# Fitting a nanobody to bacterial dihydrofolate reductase

This site on bacterial dihydrofolate reductase poses a mixed chemical problem. Greasy phenylalanine, methionine and isoleucine side chains lie among charged residues and accessible loop backbone, so a binder has to cover nonpolar surface without stranding the polar groups beside it.

The target sequence is: MSHLKITLIVAAAENNVIGKDNQMPWHLPNDFKYFKKNTLEHSVIMGRKTFEAIGKALPDRRNIVISRNQDFHHPDVDTANSLQEAILYCRDEREVFVIGGANIYEQTLPFAHKVLLTRVHTTIEGDAVFPVLNPEEWALESEEKHFADDRHAFDYTFQIFNRK

The starting nanobody is: QVQLVESGGRLVQTGGSLRLSCAASGDTSSLDNMGWFRQAPGKEREFVAAISLSSGSAYYADSVAGRFTISRDNAKNTVALQMNSLKPEDTAIYYCAAVTKDGDRGYWDYWGQGTQVTVSS

Computed backbone of the complex, before any changes:
């Protein structure tokens, strides 16, 4: 537990929108590759609505789904009834990734050590938002700008934030 | 590219049954899972059911568990949603959706145009 790093990984628009109607508002293949590269062979923690929105268990990762409904079962996931139980499942690991949704990000942020934020350079309407990272608590470590192309409708920047 | 075409939506009485079908065409070998969402007027679109095309594992929203069954026919690239014990609350536009094998945070990549289901009291 004392050495477990809790990392949030998220793609968000300029207004912090991360989703609408159980959809990601954009299609960014390179962000999907970035997500996979960072999370592969690690545990991923998500809320039940995020599991439903993703549409599958992510291969080659331990999928932990938070649901307070005791009847929720899926053969390819571990079910936790709280964020704390989900984190406890990972107590002997070096790093765990929290992949959403909005409520789970908000609950986890006070305990998180790192945020991998893909900033999508557009403003879009949506009902799910990522919490604002307070610059007094979070420092930008690095960023890598990418431009729109024939497969990406928007510019996007991979940002890494660390807790100060 | 993949196209999804839903069929089977209609008016039915409370307690009745209805079967929806979704046919996938195009690059269907790229698909991993298919599923159903629904949207009632003035409400958010909500998850209904999903099935793995490779394993046949299925899961359901709590509101439909025990009443709805999703099934697949990989030879025809179709999924079906058998809806039993229908309630007025099931009234919605039902959308077929699919997620690809390459989509690694895998938000549903393809969506059908929807089929209207209306359950009268």
């Amino acid at each position: 537990m004392s050495h477990l790093k809790i990392t949030l990984i998220v793609a968000a628009a300029e207004n912090n929108v991360i989703g609408k109607d159980n959809q990601m508002p954009w299609h960014l293949p390179n962000d999907f590759k970035y997500f996979k590269k960072n999370t592969l062979e690690h545990s991923v923690i998500m809320g039940r609505k995020t599991f439903e929105a993703i549409g599958k268990a992510l291969p080659d990762r331990r999928n932990i789904v938070i649901s307070r409904n005791q009847d929720f079962h899926h053969p390819d996931v571990d079910t936790a009834n709280s964020l704390q139980e989900a984190i406890l499942y990972c107590r002997d690991e070096r790093e765990v990734f929290v992949i959403g949704g909005a409520n789970i990000y908000e609950q986890t942020l006070p305990f998180a050590h790192k945020v991998l934020l893909t900033r999508v350079h557009t403003t879009i309407e949506g009902d799910a938002v990522f919490p604002v990272l307070n610059p007094e608590e979070w420092a930008l470590e690095s960023e890598e700008k990418h431009f729109a192309d024939d497969r990406h409708a928007f510019d996007y920047t991979f940002q890494i934030f660390n807790r100060k | 590219q993949v196209q999804l075409v839903e069929s089977g939506g209609r008016l039915v009485q409370t307690g009745g049954s209805l079967r929806l079908s979704c046919a996938a065409s195009g690059d269907t070998s790229s698909l991993d899972n298919m599923g159903w969402f629904r949207q009632a007027p003035g409400k958010e679109r909500e998850f209904v059911a999903a099935i793995s095309l490779s394993s046949g594992s299925a899961y359901y929203a709590d509101s439909v568990a025990g009443r709805f069954t999703i099934s697949r026919d990989n030879a025809k690239n179709t999924v079906a949603l058998q809806m039993n014990s229908l309630k007025p609350e099931d009234t919605a536009i039902y959308y077929c959706a699919a997620v690809t094998k390459d989509g690694d945070r895998g938000y549903w990549d393809y969506w059908g145009q929807g089929t209207q289901v209306t359950v009268s009291s």

All structures and binding changes here are computed, not measured. Numbering runs sequentially along each chain rather than by an antibody scheme, and residues belong to the nanobody unless I assign them to the target. The starting design is the first running best.

## 1. Tyr59Ala + Thr100Ile

Tyr59, in CDR2, rests against target Phe51 and His74, while Thr100, in CDR3, hydrogen-bonds through its backbone to target Lys56. The mutant is predicted to be a far looser binder than the running best.

It has no reliable pose. Losing the aromatic ring is a plausible cause, since isoleucine could keep the backbone bond, but the two mutations cannot be separated.

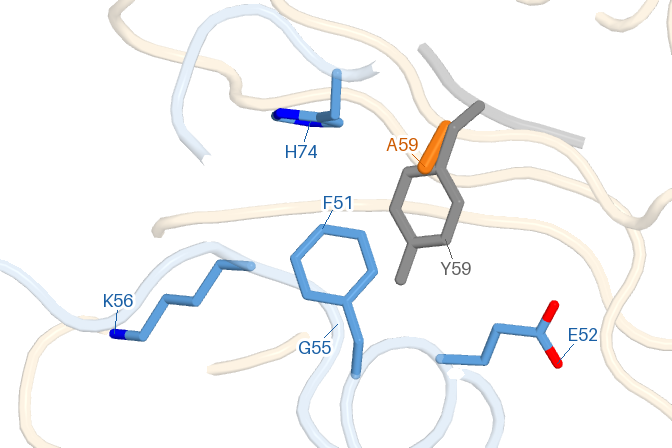
Tyr59Ala near target Phe51 and His74, with the old side chain gray, the new one orange and target residues blue. Here and below, any dashes link polar atoms that lie close in one sampled model; the text counts only contacts that most of the models share.

## 2. Trp108Arg

Trp108, in CDR3, lies against target Ala53 and Gly55 and hydrogen-bonds to the backbone of target Glu52 and Ala53. This mutant is expected to show much weaker binding than the running best.

The model finds no convincing placement. Arginine can donate hydrogen bonds, but a flexible, charged chain is probably a poor substitute for a rigid indole on this surface.

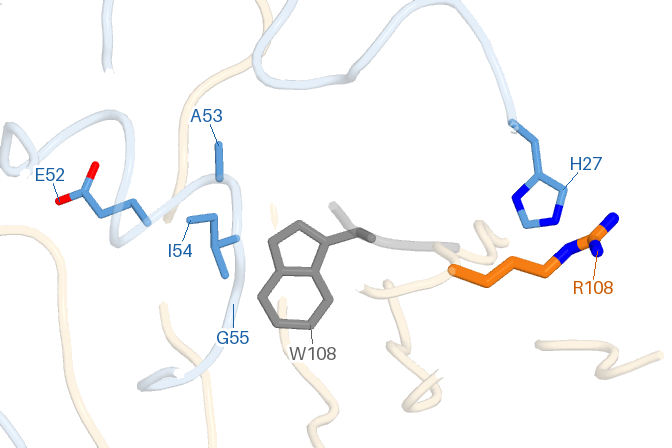
Trp108Arg, laid onto the earlier pose, beside target Glu52, Ala53 and Gly55.

## 3. Tyr59Gly + Trp108Val

This mutant replaces both the ring on target Phe51 and His74 and the ring on target Ala53 and Gly55. With the pair, predicted binding weakens sharply.

Again the pose is uncertain. Glycine and valine cover far less surface, though either change might account for the loss.

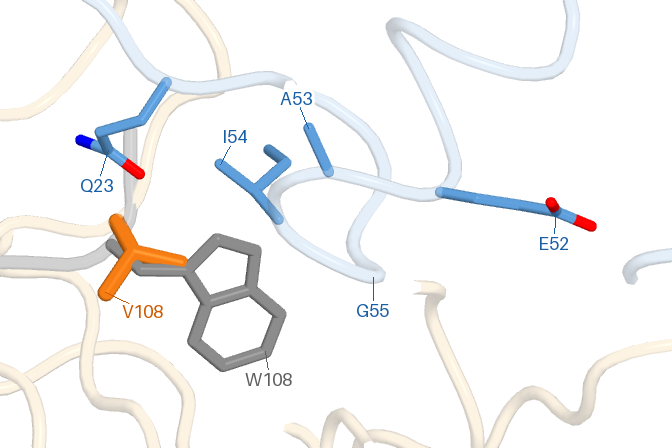
Trp108Val beside target Glu52, Ala53 and Gly55.

## 4. Asn33Lys

Asn33, in CDR1, hydrogen-bonds to the backbone of target Gly55. The mutation gives a large loss of predicted affinity.

With no dependable complex to inspect, I can only infer that lysine is too long for that bond and brings positive charge close to target Lys56.

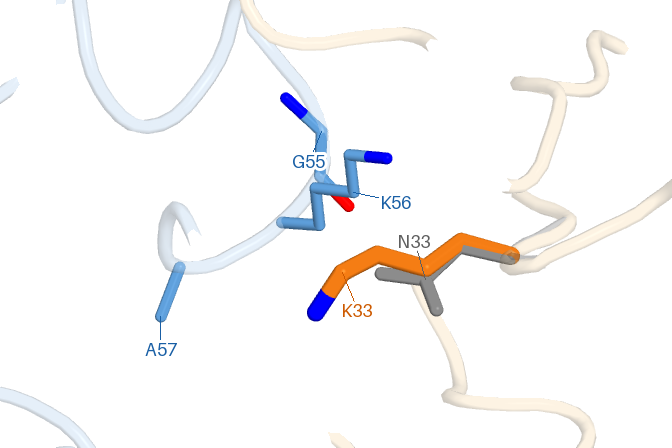
Asn33Lys, laid onto the earlier pose, near target Gly55 and Lys56.

## 5. Gly106Ala + Tyr107Leu

In CDR3, Gly106 grazes target Ile54, and Tyr107 spreads across target Gln23, Met24, Ala53 and Ile54. The result is modelled as a looser binder than the running best.

Ala106 now rests on target Ile54, but Leu107 trades the tyrosine's broad footprint for target Phe32 alone. That shrinkage may outweigh whatever the alanine adds.

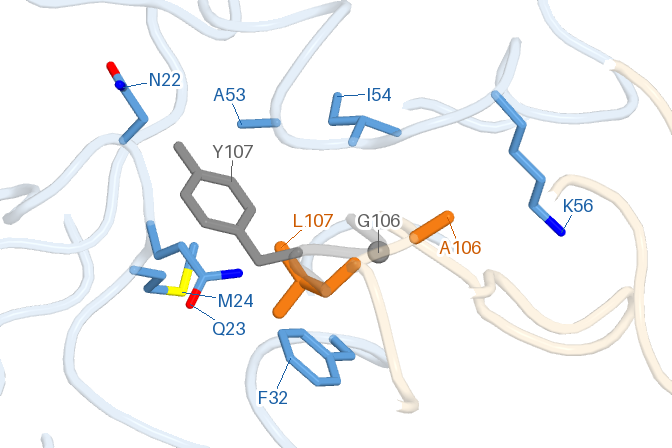
Gly106Ala + Tyr107Leu among target Gln23, Met24, Phe32, Ala53 and Ile54.

## 6. Lys101Tyr + Arg105Trp

In CDR3, Lys101 makes a backbone hydrogen bond to target Lys56. Arg105 leans on target Phe35 and hydrogen-bonds to the target's Tyr105. This mutant is expected to bind more weakly than the running best.

Tyr101 keeps the backbone bond, and Trp105 nestles among target Met24, Phe32, Phe35, Ile54, Leu58 and Ile99. That looks attractive, but the arginine's hydrogen bond is gone and Tyr107 leaves target Ala53. Added hydrophobic contact may not repay those losses.

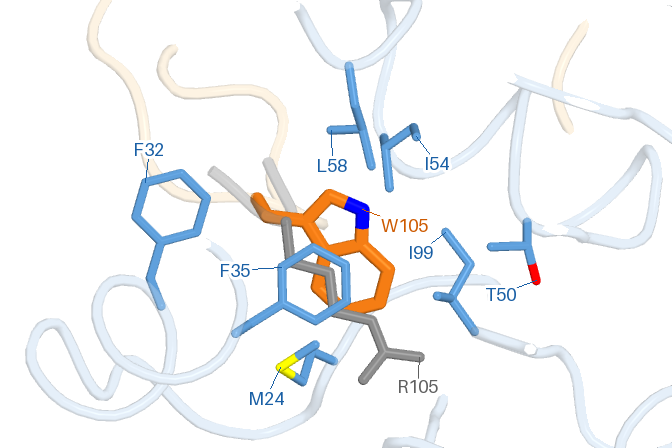
Arg105Trp among target Met24, Phe32, Phe35, Ile54, Leu58 and Ile99.

## 7. Tyr59Trp + Gly106Pro

Tyr59 sits on target Phe51 and His74, and Gly106 only brushes target Ile54. With these mutations, predicted binding improves, and both are carried forward.

Trp59 keeps the tyrosine's partners and reaches target Phe72, while Pro106 and Tyr107 meet target Phe32. The backbone bonding to target Lys56 is also rearranged. A broader ring and a stiffer CDR3 could each help, and this mutant cannot tell them apart.

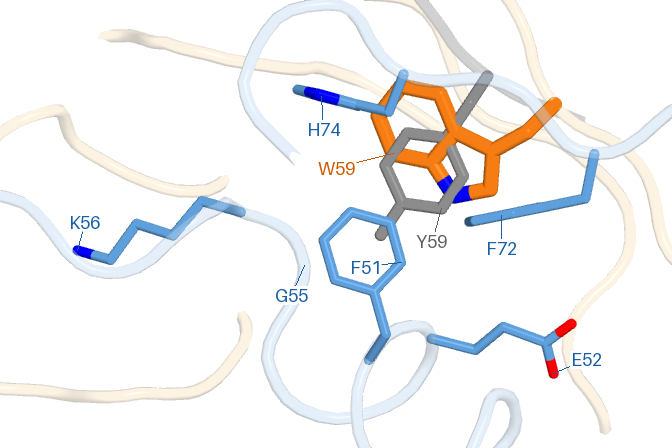
Tyr59Trp beside target Phe51, Phe72 and His74.

## 8. Trp108Phe

In the new running best, Trp108 covers target Gly55 and hydrogen-bonds to the backbone of target Glu52. The mutation brings a loss of predicted affinity.

Phe108 touches target Ile54 and Gly55 and forms a main-chain bond with target Ala53, but its ring has no donor for target Glu52. Together with the arginine result, this suggests that the position needs both the indole's shape and its NH.

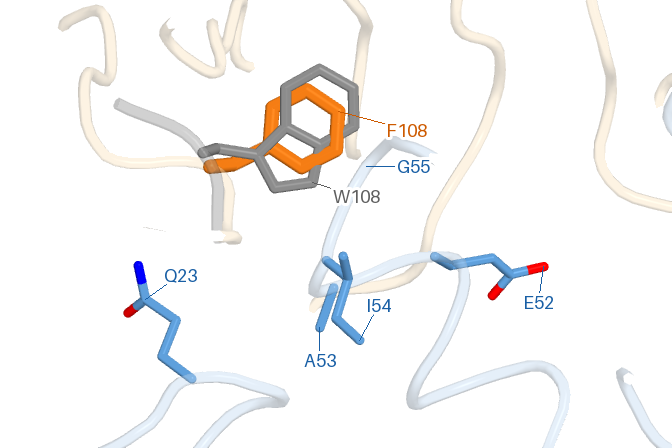
Trp108Phe beside target Glu52, Ala53, Ile54 and Gly55.

## 9. Asp109Glu

Asp109, in CDR3, has no persistent contact with the target. The mutant is predicted to be a tighter binder and becomes the running best.

Glu109 makes no lasting contact either. Arg105 gains a backbone bond to target Lys56, and Tyr107 exchanges a hydrogen bond to target His27 for packing against it. The loop may settle differently, but the contacts do not really explain the gain.

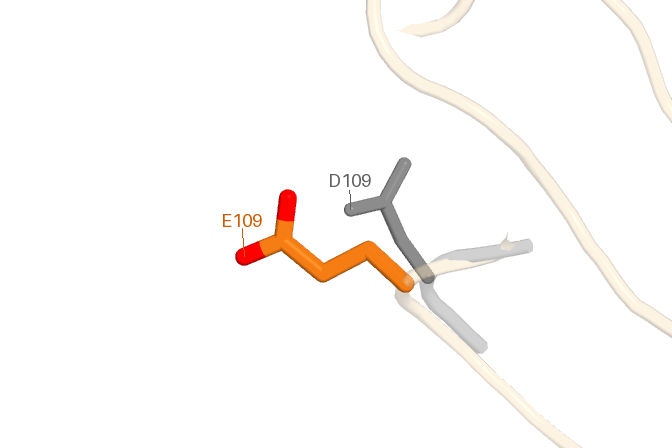
Asp109Glu, with no target residue close enough to be drawn.

## 10. Ala58Val + Trp59Tyr

In CDR2, Ala58 just reaches target His73, and Trp59 lies on target Phe51 and His74. This mutant is expected to bind far more weakly than the running best.

Val58 has no stable partner, Tyr59 keeps the same partners as tryptophan, and Arg105 loses its bond to target Lys56. The smaller ring or the branched valine could be responsible, but the contacts leave the size of the drop unexplained.

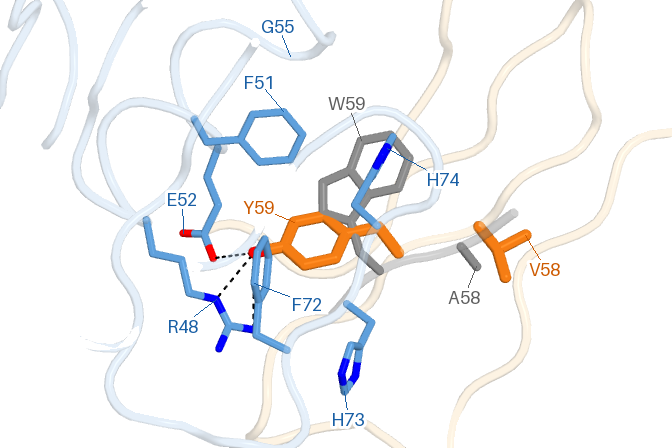
Ala58Val + Trp59Tyr near target Phe51, His73 and His74.

## 11. Gly103Asp + Asp104Glu

In CDR3, Gly103 skims target Lys36, Lys56, Pro59 and Arg61, while Asp104 forms a salt bridge with target Lys36. With this pair, computed binding improves, and both mutations join the running best.

Asp103 touches target Phe32 and bonds through its backbone to target Lys56. Glu104 lies along target Phe32, Phe35 and Lys36 and pairs with target Arg61, while Asp32 regains a salt bridge to target Lys56. Extra negative charge and a longer reach plausibly suit this basic rim, though the credit belongs to the pair.

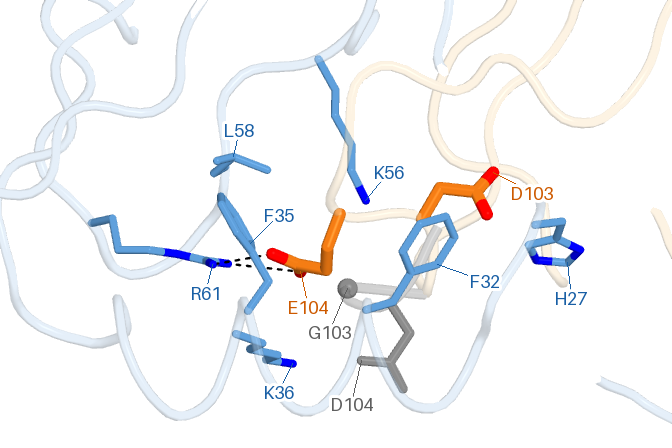
Gly103Asp + Asp104Glu near target Phe32, Phe35, Lys36, Lys56 and Arg61, with the old binder laid onto the new pose.

## 12. Trp59Asn + Asp103Met

Trp59 now covers target Phe51, Gly55 and His74, and Asp103 contacts target Phe32 and Lys56. Predicted affinity falls relative to the running best.

Met103 preserves the aspartate's contacts, whereas Asn59 retains only target His74. Lost aromatic coverage is the more visible explanation, but removing the negative charge may also matter.

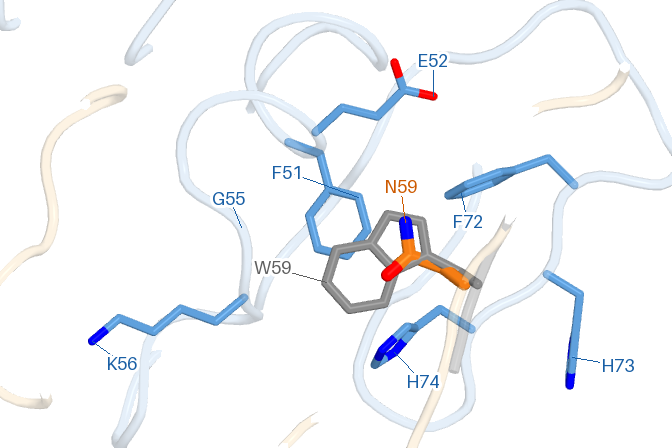
Trp59Asn near target Phe51, Gly55 and His74.

## 13. Ser57Phe + Glu109Ser

Ser57, in CDR2, sits against target Pro75, and Glu109 makes only glancing contact with target His27. The mutant is predicted to bind about as tightly as the running best, and neither mutation is kept.

Phe57 adds target His74, Ser109 has no lasting partner, and Asn33 loses its packing on target Gly55 and Lys56. These positions may be tolerant, or a gain may cancel a loss.

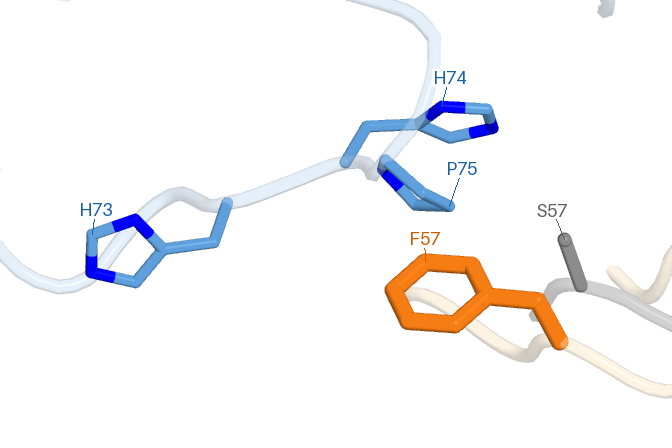
Ser57Phe beside target His73, His74 and Pro75.

## 14. Arg105Tyr

Arg105 now runs along target Met24, Phe32 and Phe35 and forms a salt bridge with target Asp31. This mutant is expected to show weaker binding than the running best.

Tyr105 contacts target His27, Phe32 and Lys56 but cannot make the salt bridge, and Asp32 loses its own to target Lys56. As the earlier tryptophan hinted, this pocket seems to prefer a long chain with a charged tip to a ring.

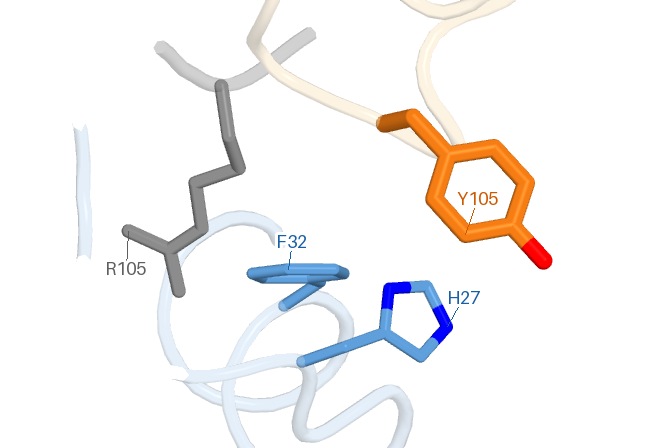
Arg105Tyr near target His27 and Phe32, with the old binder laid onto the new pose.

## 15. Tyr107Phe

Tyr107 rests on target Trp26, His27 and Phe32, with a main-chain bond to target Ala53. With phenylalanine, predicted binding weakens greatly.

Phe107 keeps target Phe32 and picks up target Ile54 but loses the other partners, and the salt bridge from Asp32 to target Lys56 breaks. The hydroxyl may help position the ring, although it has no evident hydrogen bond in the running best to explain so large an effect.

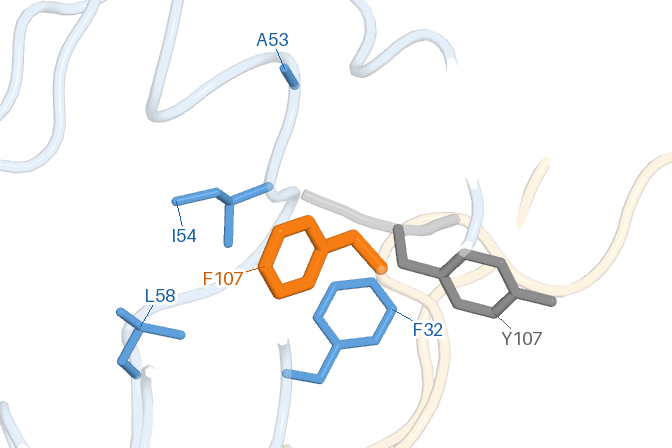
Tyr107Phe near target Phe32, Ala53 and Ile54, with the old binder laid onto the new pose.

## What this target wants

The best design overall is mutant 11, which carries Tyr59Trp + Gly103Asp + Asp104Glu + Gly106Pro + Asp109Glu. It has a confidently modelled interface and is predicted to bind far better than the start.

Its sequence is: QVQLVESGGRLVQTGGSLRLSCAASGDTSSLDNMGWFRQAPGKEREFVAAISLSSGSAWYADSVAGRFTISRDNAKNTVALQMNSLKPEDTAIYYCAAVTKDDERPYWEYWGQGTQVTVSS

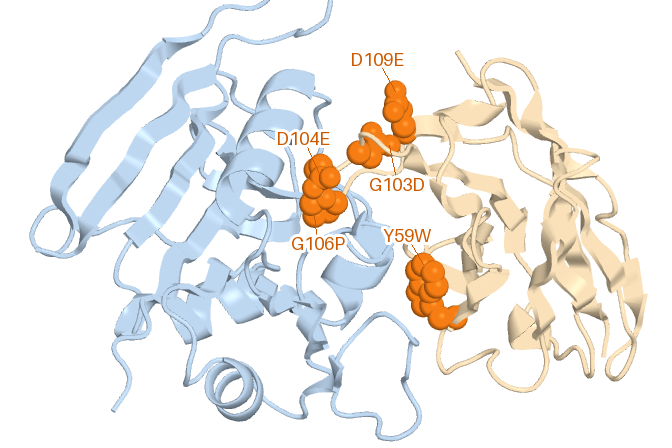
The final complex, with the target pale blue, the binder pale orange and side chains that differ from the start as orange spheres.

The predictions favor a CDR3 that combines nonpolar surface with well-placed polar groups. Single mutations give the firmest evidence: Trp108 against the target backbone from Glu52 to Gly55, Tyr107 beside target Trp26, His27 and Phe32, and Arg105 reaching past target Phe32 and Phe35 to its Asp31. In CDR1, the short, neutral Asn33 suits target Gly55, and Asp32 pairs with target Lys56.

Paired mutations also favor a large aromatic at 59 over target Phe51 and His74, proline at 106, and acids at 103 and 104 near the basic rim. Glutamate is preferred to aspartate at 109, for no clear reason.

The predictions argue against small residues at 59, lysine at 33 and aromatic rings at 105. Even phenylalanine falls short at 107 and 108, so added greasy contact should not come at the expense of these polar groups.